The target is a DUF1203 domain-containing protein from Pseudomonadota, and the sequence used may be one domain of it.

Target sequence: MAYRIEGLPYQAFAGLFDLSDEDLENRGMKRVVATSDRGFPCRVSLADAKAGDELILLNHISHDVATPYRSAYAIYVSKRAEMAVHVDREPPVFAGRPLGLRGFGTDGMLKDARLAMPGEADGKIRDLLADPRIATIHAHNAAHGCFVARIDRDDTGDAA

Its site combines strand residues, notably Leu110 to Leu115, with loop residues such as Ala142 to His144 and the helical Glu120 and Lys124.

Starting minibinder, 88 residues: GKKKKNEEEFKKMAKEVIQETAEFSDEAIALILMMKAFEAGLISEKAFTKENAEILKELVKEFKEKGEDADYDEFYEELKKRGFEFNV

The predicted pose of the binder on its target:
Amino acid sequence: MAYRIEGLPYQAFAGLFDLSDEDLENRGMKRVVATSDRGFPCRVSLADAKAGDELILLNHISHDVATPYRSAYAIYVSKRAEMAVHVDREPPVFAGRPLGLRGFGTDGMLKDARLAMPGEADGKIRDLLADPRIATIHAHNAAHGCFVARIDRDDTGDAA
Amino acid sequence: GKKKKNEEEFKKMAKEVIQETAEFSDEAIALILMMKAFEAGLISEKAFTKENAEILKELVKEFKEKGEDADYDEFYEELKKRGFEFNV
């Protein structure tokens, strides 16, 4: 079984970078500039931004379903980020981060979950996807609960 | 005091999580409980370790099997005995 991890589509956020700081604030968003090469994970590129990069901090509905598991939290998106695609491998943004892997069914309900310490995600993703009840996996930071990435079966086998 | 209130909050939370999510794997129940405990300020980010997750998973399994006979004072004390770290 192959799996695929894609970043969020950049086009959903592109217009935000043209807004003033005041307009962003009125929408509950914030323009920031990365102050280091760590701590600014981009949900489009699935990698940390580099110092000096412009980002938007915004609330993102990662699990937009009519169930108790509807989920939203703050994410960063880097200006001009390229959408990541990773097949059968962990994206850079997973490195060094304990993850909660949440397995959802087509009904949007949680079916199972795993705690993945750094380096464990590949194996635990495969464990979850062996369960036919699970349609998709959402990776979150284990403690803070921030959405990191969506993980799906890759039926095509087509890699990057 | 606040420490005793936090202990009672955790015991109530553990009971609710284990009972309401009994259909999930023991690892999933343990993760859910750890996440809720962190959100409530009962454990720190440092508690998210492979060792702590395994301790909690084992006790979840044991107490889930006890059903209505489960004693969550015992659950809390056994976690402490096995080295699970709560915020002071």

The binder's second helix and flanking loops made most of the initial contacts. All structures were predicted, and every verdict on binding was computed from their interfaces rather than measured. Each mutant was made from and compared with the parent, the best design so far.

## Mutant 1: Glu45→Asn

The loop replacement Glu45→Asn gave a poorer predicted binder. Glutamate had rested against the target's Ala143 and hydrogen-bonded to His144. Asparagine only grazed Ala143, and the binder's Ala28 lost contact with the target's Asp112. Glu45 stayed.

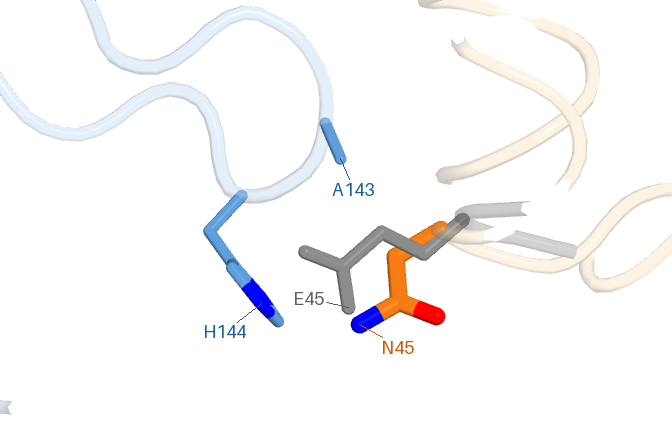
Glu45→Asn, with the old side chain in gray, the new in orange and the target's Ala143 and His144 in blue. Here and below, any dashes link polar atoms that lie close in one sampled model; the text goes by what most predictions agree on, which may be fewer bonds.

## Mutant 2: Met35→Gln and Ala53→Arg

With Met35→Gln in helix 2 and Ala53→Arg in helix 3, the mutant was a far poorer predicted binder. Met35 had lightly touched the target's Arg102 and Ala142, and Ala53 its Leu115. The new complex could not be modelled reliably, so this pair alone could not show which replacement did the harm. Neither was kept.

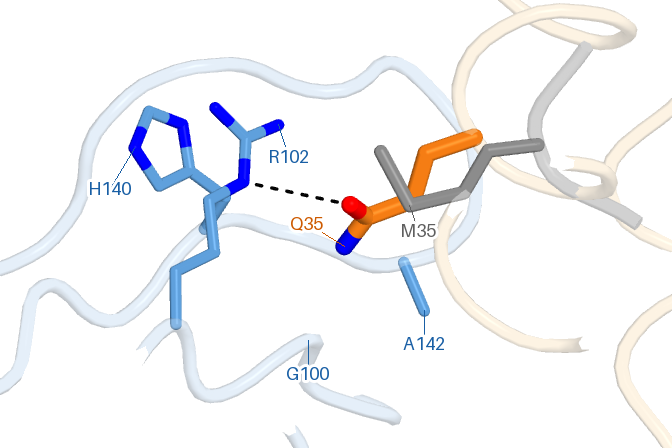
Met35→Gln with the target's Gly100, Arg102, His140 and Ala142.

## Mutant 3: Ile32→Phe

Ile32→Phe, in helix 2, made a better predicted binder and became the parent. Isoleucine had scarcely reached the target's Leu110, whereas the ring lay against both Leu110 and Ala113, probably covering this nonpolar patch more fully. The binder's Phe48 also gained the target's Pro98, while Ala28 and Leu31 lost their respective contacts with the target's Asp112 and Arg114.

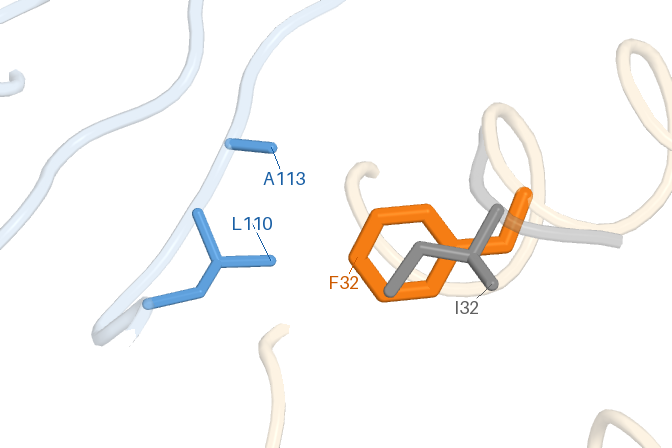
Ile32→Phe with the target's Leu110 and Ala113.

## Mutant 4: Glu27→Val and Lys50→Tyr

Pairing Glu27→Val in helix 2 with Lys50→Tyr in helix 3 produced a far poorer predicted binder, which was dropped. Glu27 had leaned on the target's Arg114, hydrogen-bonded to the Leu115 backbone and formed a salt bridge with Lys124. Lys50 had paired with the target's Glu120. No trustworthy placement emerged for the mutant. Removing both charges plausibly cost it its anchoring, but the two effects were not separated.

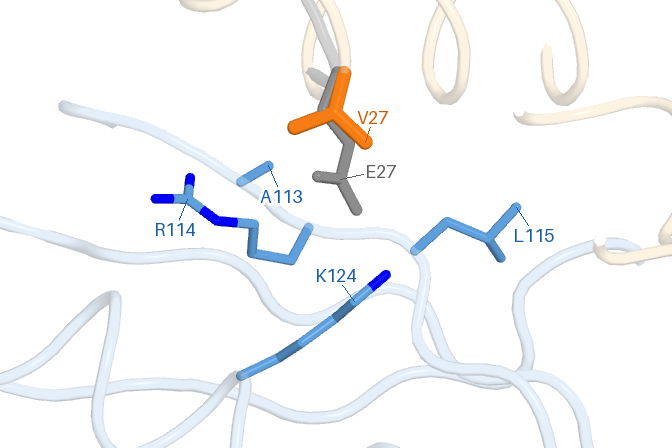
Glu27→Val, laid onto the parent's pose, with the target's Ala113, Arg114, Leu115 and Lys124.

## Mutant 5: Met35→Gln and Glu39→Gln

Met35→Gln and Glu39→Gln, both in helix 2, yielded a better predicted binder and were carried forward. Where methionine had only brushed the target, Gln35 hydrogen-bonded to its Ala142 backbone. Position 39 made no lasting contact before or after. The new bond may have helped, but so may the removal of a negative charge. Tolerance of Gln35 here cast suspicion on Ala53→Arg in mutant 2, although the parents differed.

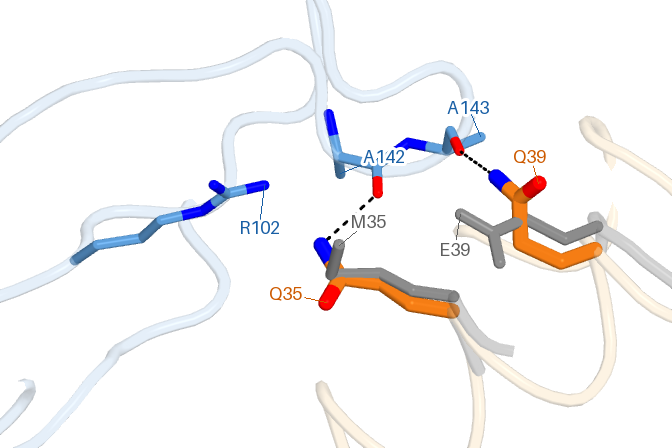
Met35→Gln and Glu39→Gln with the target's Arg102, Ala142 and Ala143.

## Mutant 6: Phe24→Tyr

After Phe24→Tyr, in the loop before helix 2, the design was about as good a predicted binder as the parent. Both rings covered the target's Leu110, Lys111 and Asp112. The hydroxyl added a hydrogen bond to the Leu110 backbone without evident benefit, and Phe24 remained.

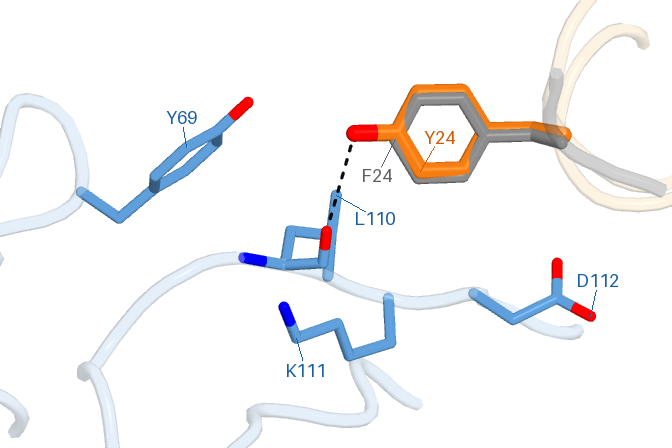
Phe24→Tyr with the target's Tyr69, Leu110, Lys111 and Asp112.

## Mutant 7: Glu27→Asp

Shortening a helix 2 acid, Glu27→Asp, gave a better predicted binder and a new parent. Aspartate kept the salt bridge to the target's Lys124 and the contact with Arg114, and lay against Leu115 instead of bonding to its backbone.

Elsewhere, the binder's Ser25 gained a hydrogen bond to the target's Ala113 backbone, and Leu31 and Gln35 settled against the target's Gly100 and Ala142, respectively. Lys50 lost its salt bridge to the target's Glu120. The shorter side chain may have let the helix sit more snugly while preserving its charge pairing.

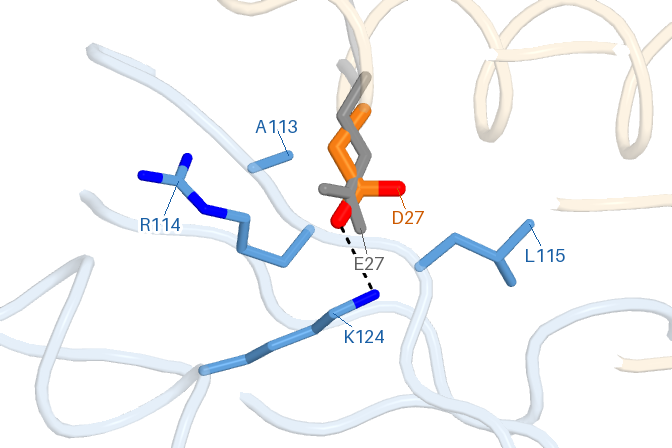
Glu27→Asp with the target's Ala113, Arg114, Leu115 and Lys124.

## Mutant 8: Ala28→Gly

Ala28→Gly, in helix 2, left a comparable predicted binder and was not kept. Alanine's packing against the target's Ala113 gave way to a hydrogen bond between their backbones, and the binder's Asp27 and Leu31 gained contacts. Glycine's tendency to destabilize helices may have offset those gains.

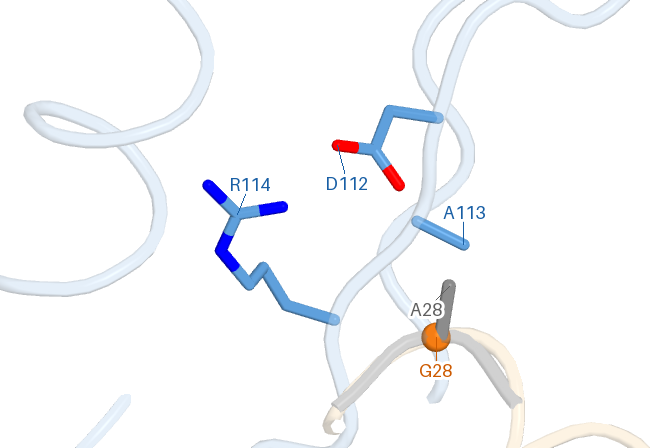
Ala28→Gly with the target's Asp112, Ala113 and Arg114.

## Mutant 9: Phe48→Trp

The loop mutant Phe48→Trp was neither a better nor a poorer predicted binder. Tryptophan retained the contacts with the target's Pro98, Ala142 and Ala143 and also reached Leu115, but the binder's Gln35 stopped packing against Ala142. Phenylalanine apparently covered enough of this surface, and it stayed.

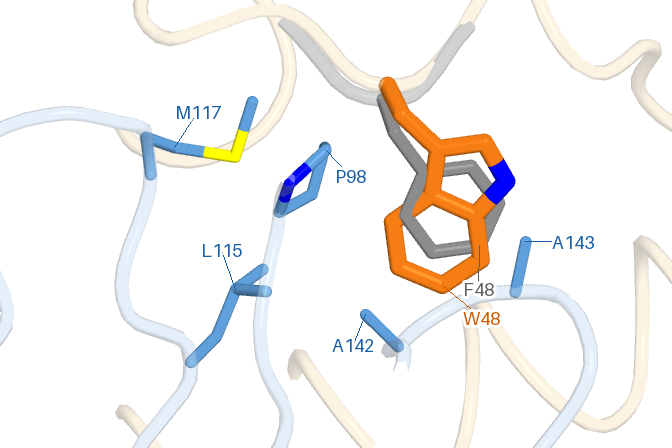
Phe48→Trp with the target's Pro98, Leu115, Met117, Ala142 and Ala143.

## Mutant 10: Thr49→Phe

In the same loop, Thr49→Phe made a similar predicted binder and was set aside. The ring, like threonine, only skimmed the target's Met117, so its bulk seemed to find little to cover. The binder's Asp27 gained a hydrogen bond to the target's Leu115 backbone, to no clear advantage.

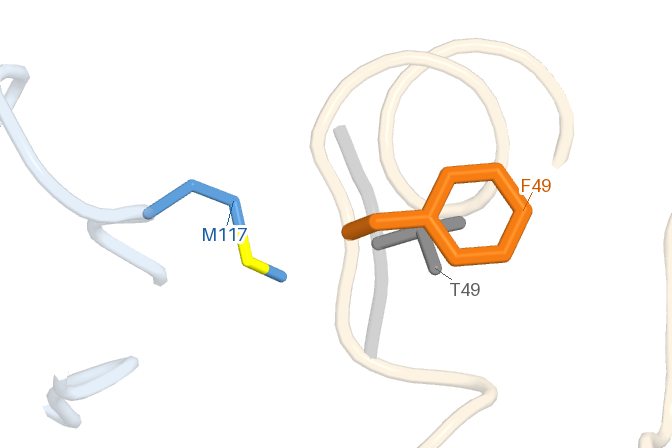
Thr49→Phe with the target's Met117.

## Mutant 11: Ser25→His

Ser25→His, in the loop before helix 2, roughly matched the parent as a predicted binder. Serine's side chain had hydrogen-bonded to the target's Asp112, Arg114 and Ala113 backbone. Histidine lost these bonds, kept the one from its own backbone to Asp112 and rested on Arg114. That packing and a new bond from Asp27 to the target's Leu115 backbone may have compensated. Ser25 was retained.

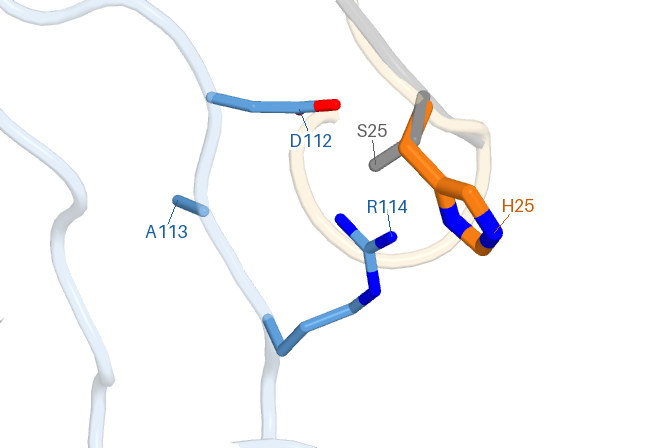
Ser25→His with the target's Asp112, Ala113 and Arg114.

## Mutant 12: Phe48→Tyr

The loop replacement Phe48→Tyr gave much the same predicted binder, leaving the parent in place. Tyrosine added the target's Leu115 and Met117 to phenylalanine's contacts, while the binder's Gln35 again lost its packing against the target's Ala142. As with tryptophan, wider coverage brought no net gain.

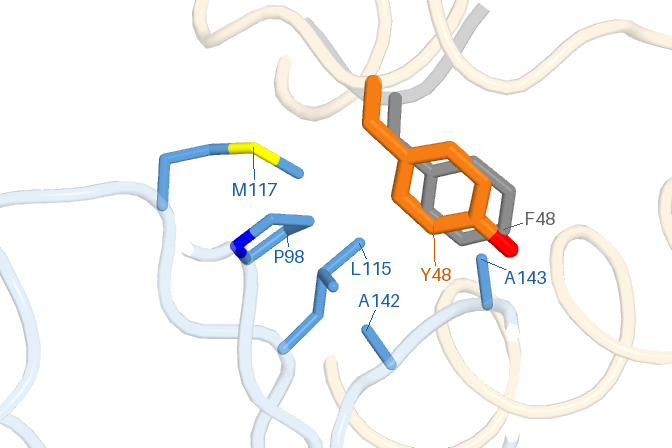
Phe48→Tyr with the target's Pro98, Leu115, Met117, Ala142 and Ala143.

## Mutant 13: Asp27→Glu and Ala28→Gln

Together, Asp27→Glu and Ala28→Gln in helix 2 made a far poorer predicted binder and were discarded. Asp27 had engaged the target's Arg114, Leu115 and Lys124, and Ala28 its Ala113, but the mutant could not be placed with confidence. Since Glu27 merely restored the residue present in mutant 5, Gln28 was the likely cause. A position so close to the target's strand probably had room for alanine or glycine but not glutamine.

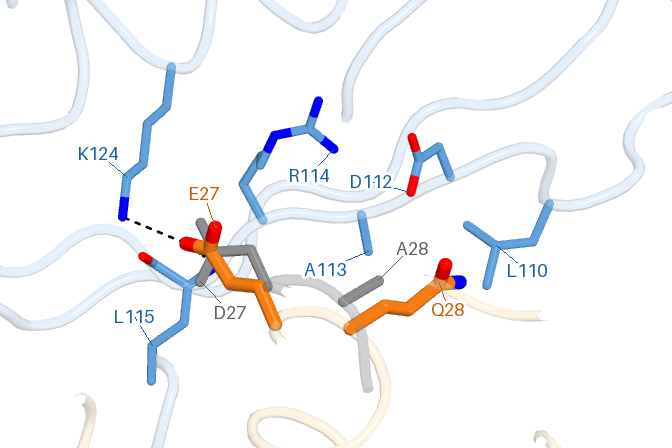
Asp27→Glu and Ala28→Gln with the target's Leu110, Asp112 to Leu115, and Lys124.

## Mutant 14: Leu31→Glu

With Leu31→Glu in helix 2, the mutant was a predicted binder on a par with the parent. Glutamate preserved leucine's contacts with the target's Gly100 and Leu115, reached Arg114 and formed a salt bridge with Arg102, which the binder's Phe32 and Gln35 now also met. The cost of stripping water from the charge may have cancelled these gains. Leu31 stayed.

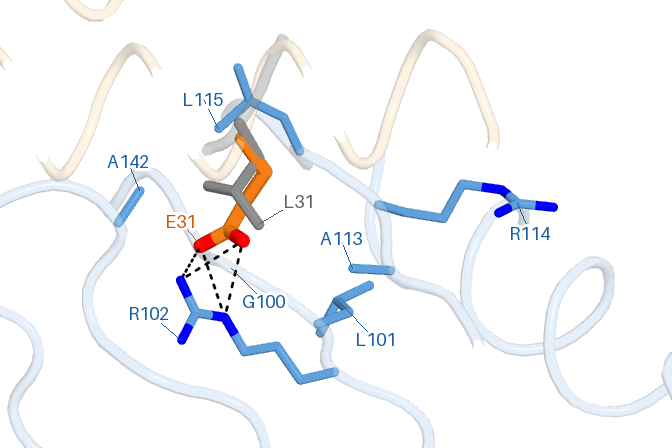
Leu31→Glu with target residues including Gly100, Arg102, Arg114 and Leu115.

## Mutant 15: Glu45→Leu

Glu45→Leu, in the loop after helix 2, resulted in a similar predicted binder and was not adopted. Leucine gave up the hydrogen bond to the target's His144 and only grazed it and Ala143. Unlike in mutant 1, new contacts appeared elsewhere, including a bond from the binder's Gln39 to the Ala143 backbone, and perhaps made up the loss.

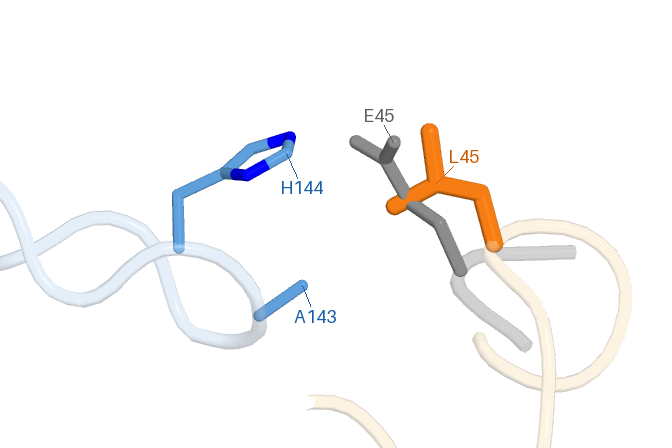
Glu45→Leu with the target's Ala143 and His144.

## Mutant 16: Glu16→Ala

As a predicted binder, the helix 1 mutant Glu16→Ala was level with the parent, which stood. Neither residue held a steady contact with the target. The binder's Lys50 regained its salt bridge to the target's Glu120, with no apparent benefit.

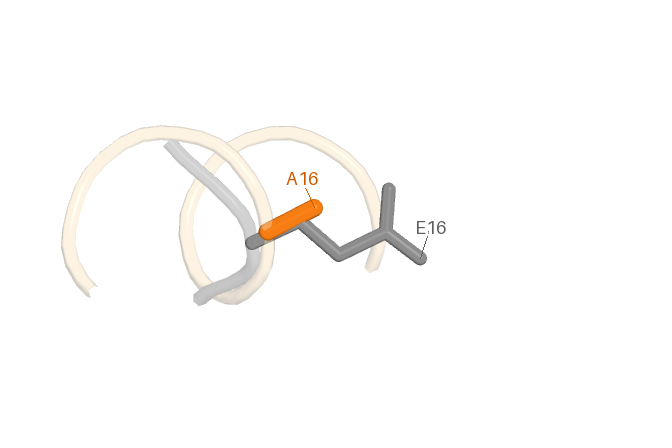
Glu16→Ala, with no target residue close enough to be drawn.

## Mutant 17: Lys50→Arg

Lys50→Arg, in helix 3, produced an essentially equivalent predicted binder and was not carried forward. Both long, positive side chains lay against the target's Met117, which probably explained why so little changed.

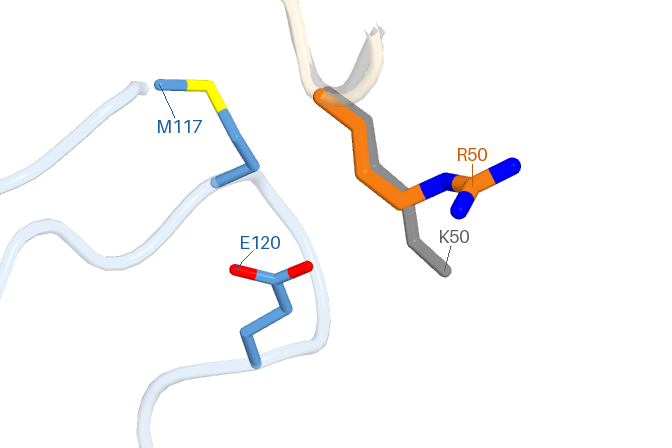
Lys50→Arg with the target's Met117 and Glu120.

## The design and its interface

The best design was mutant 7, carrying Ile32→Phe, Met35→Gln, Glu39→Gln and Glu27→Asp. It was a far better predicted binder than the start, with a confidently modelled interface.

Final sequence: GKKKKNEEEFKKMAKEVIQETAEFSDDAIALFLMQKAFQAGLISEKAFTKENAEILKELVKEFKEKGEDADYDEFYEELKKRGFEFNV

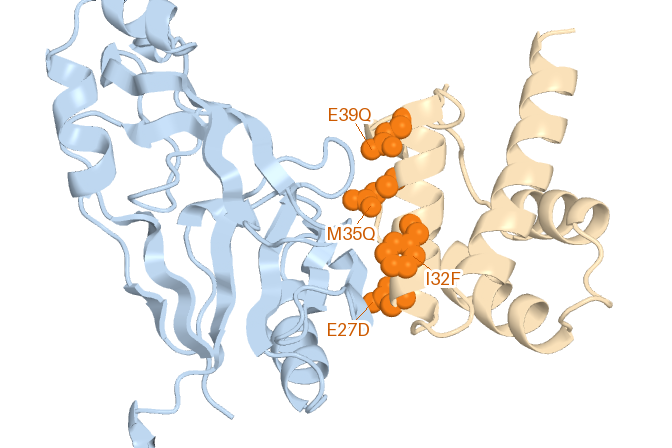
The final complex, with the target in pale blue, the binder in pale orange and side chains that differ from the start as orange spheres.

The predictions favored a helix fitted closely to the target's Leu110 to Leu115 stretch. That meant a short acid at binder position 27 facing the target's Lys124, a small residue at 28, and phenylalanine at 32 over the target's Leu110 and Ala113. Glutamine at 35, bonding to the target's Ala142 backbone, was favored in combination with Gln39. Leucine and glutamate served about equally at 31.

In the binder's loops, rings at 24 and 48 flanked this core, and enlarging them added nothing. Positions 16, 25 and 49 tolerated the replacements tried, as 50 did arginine, and extra contacts alone often brought no predicted gain. The predictions argued against a long side chain at 28, asparagine at 45, removing the charges at 27 and 50 together and, less certainly, arginine at 53.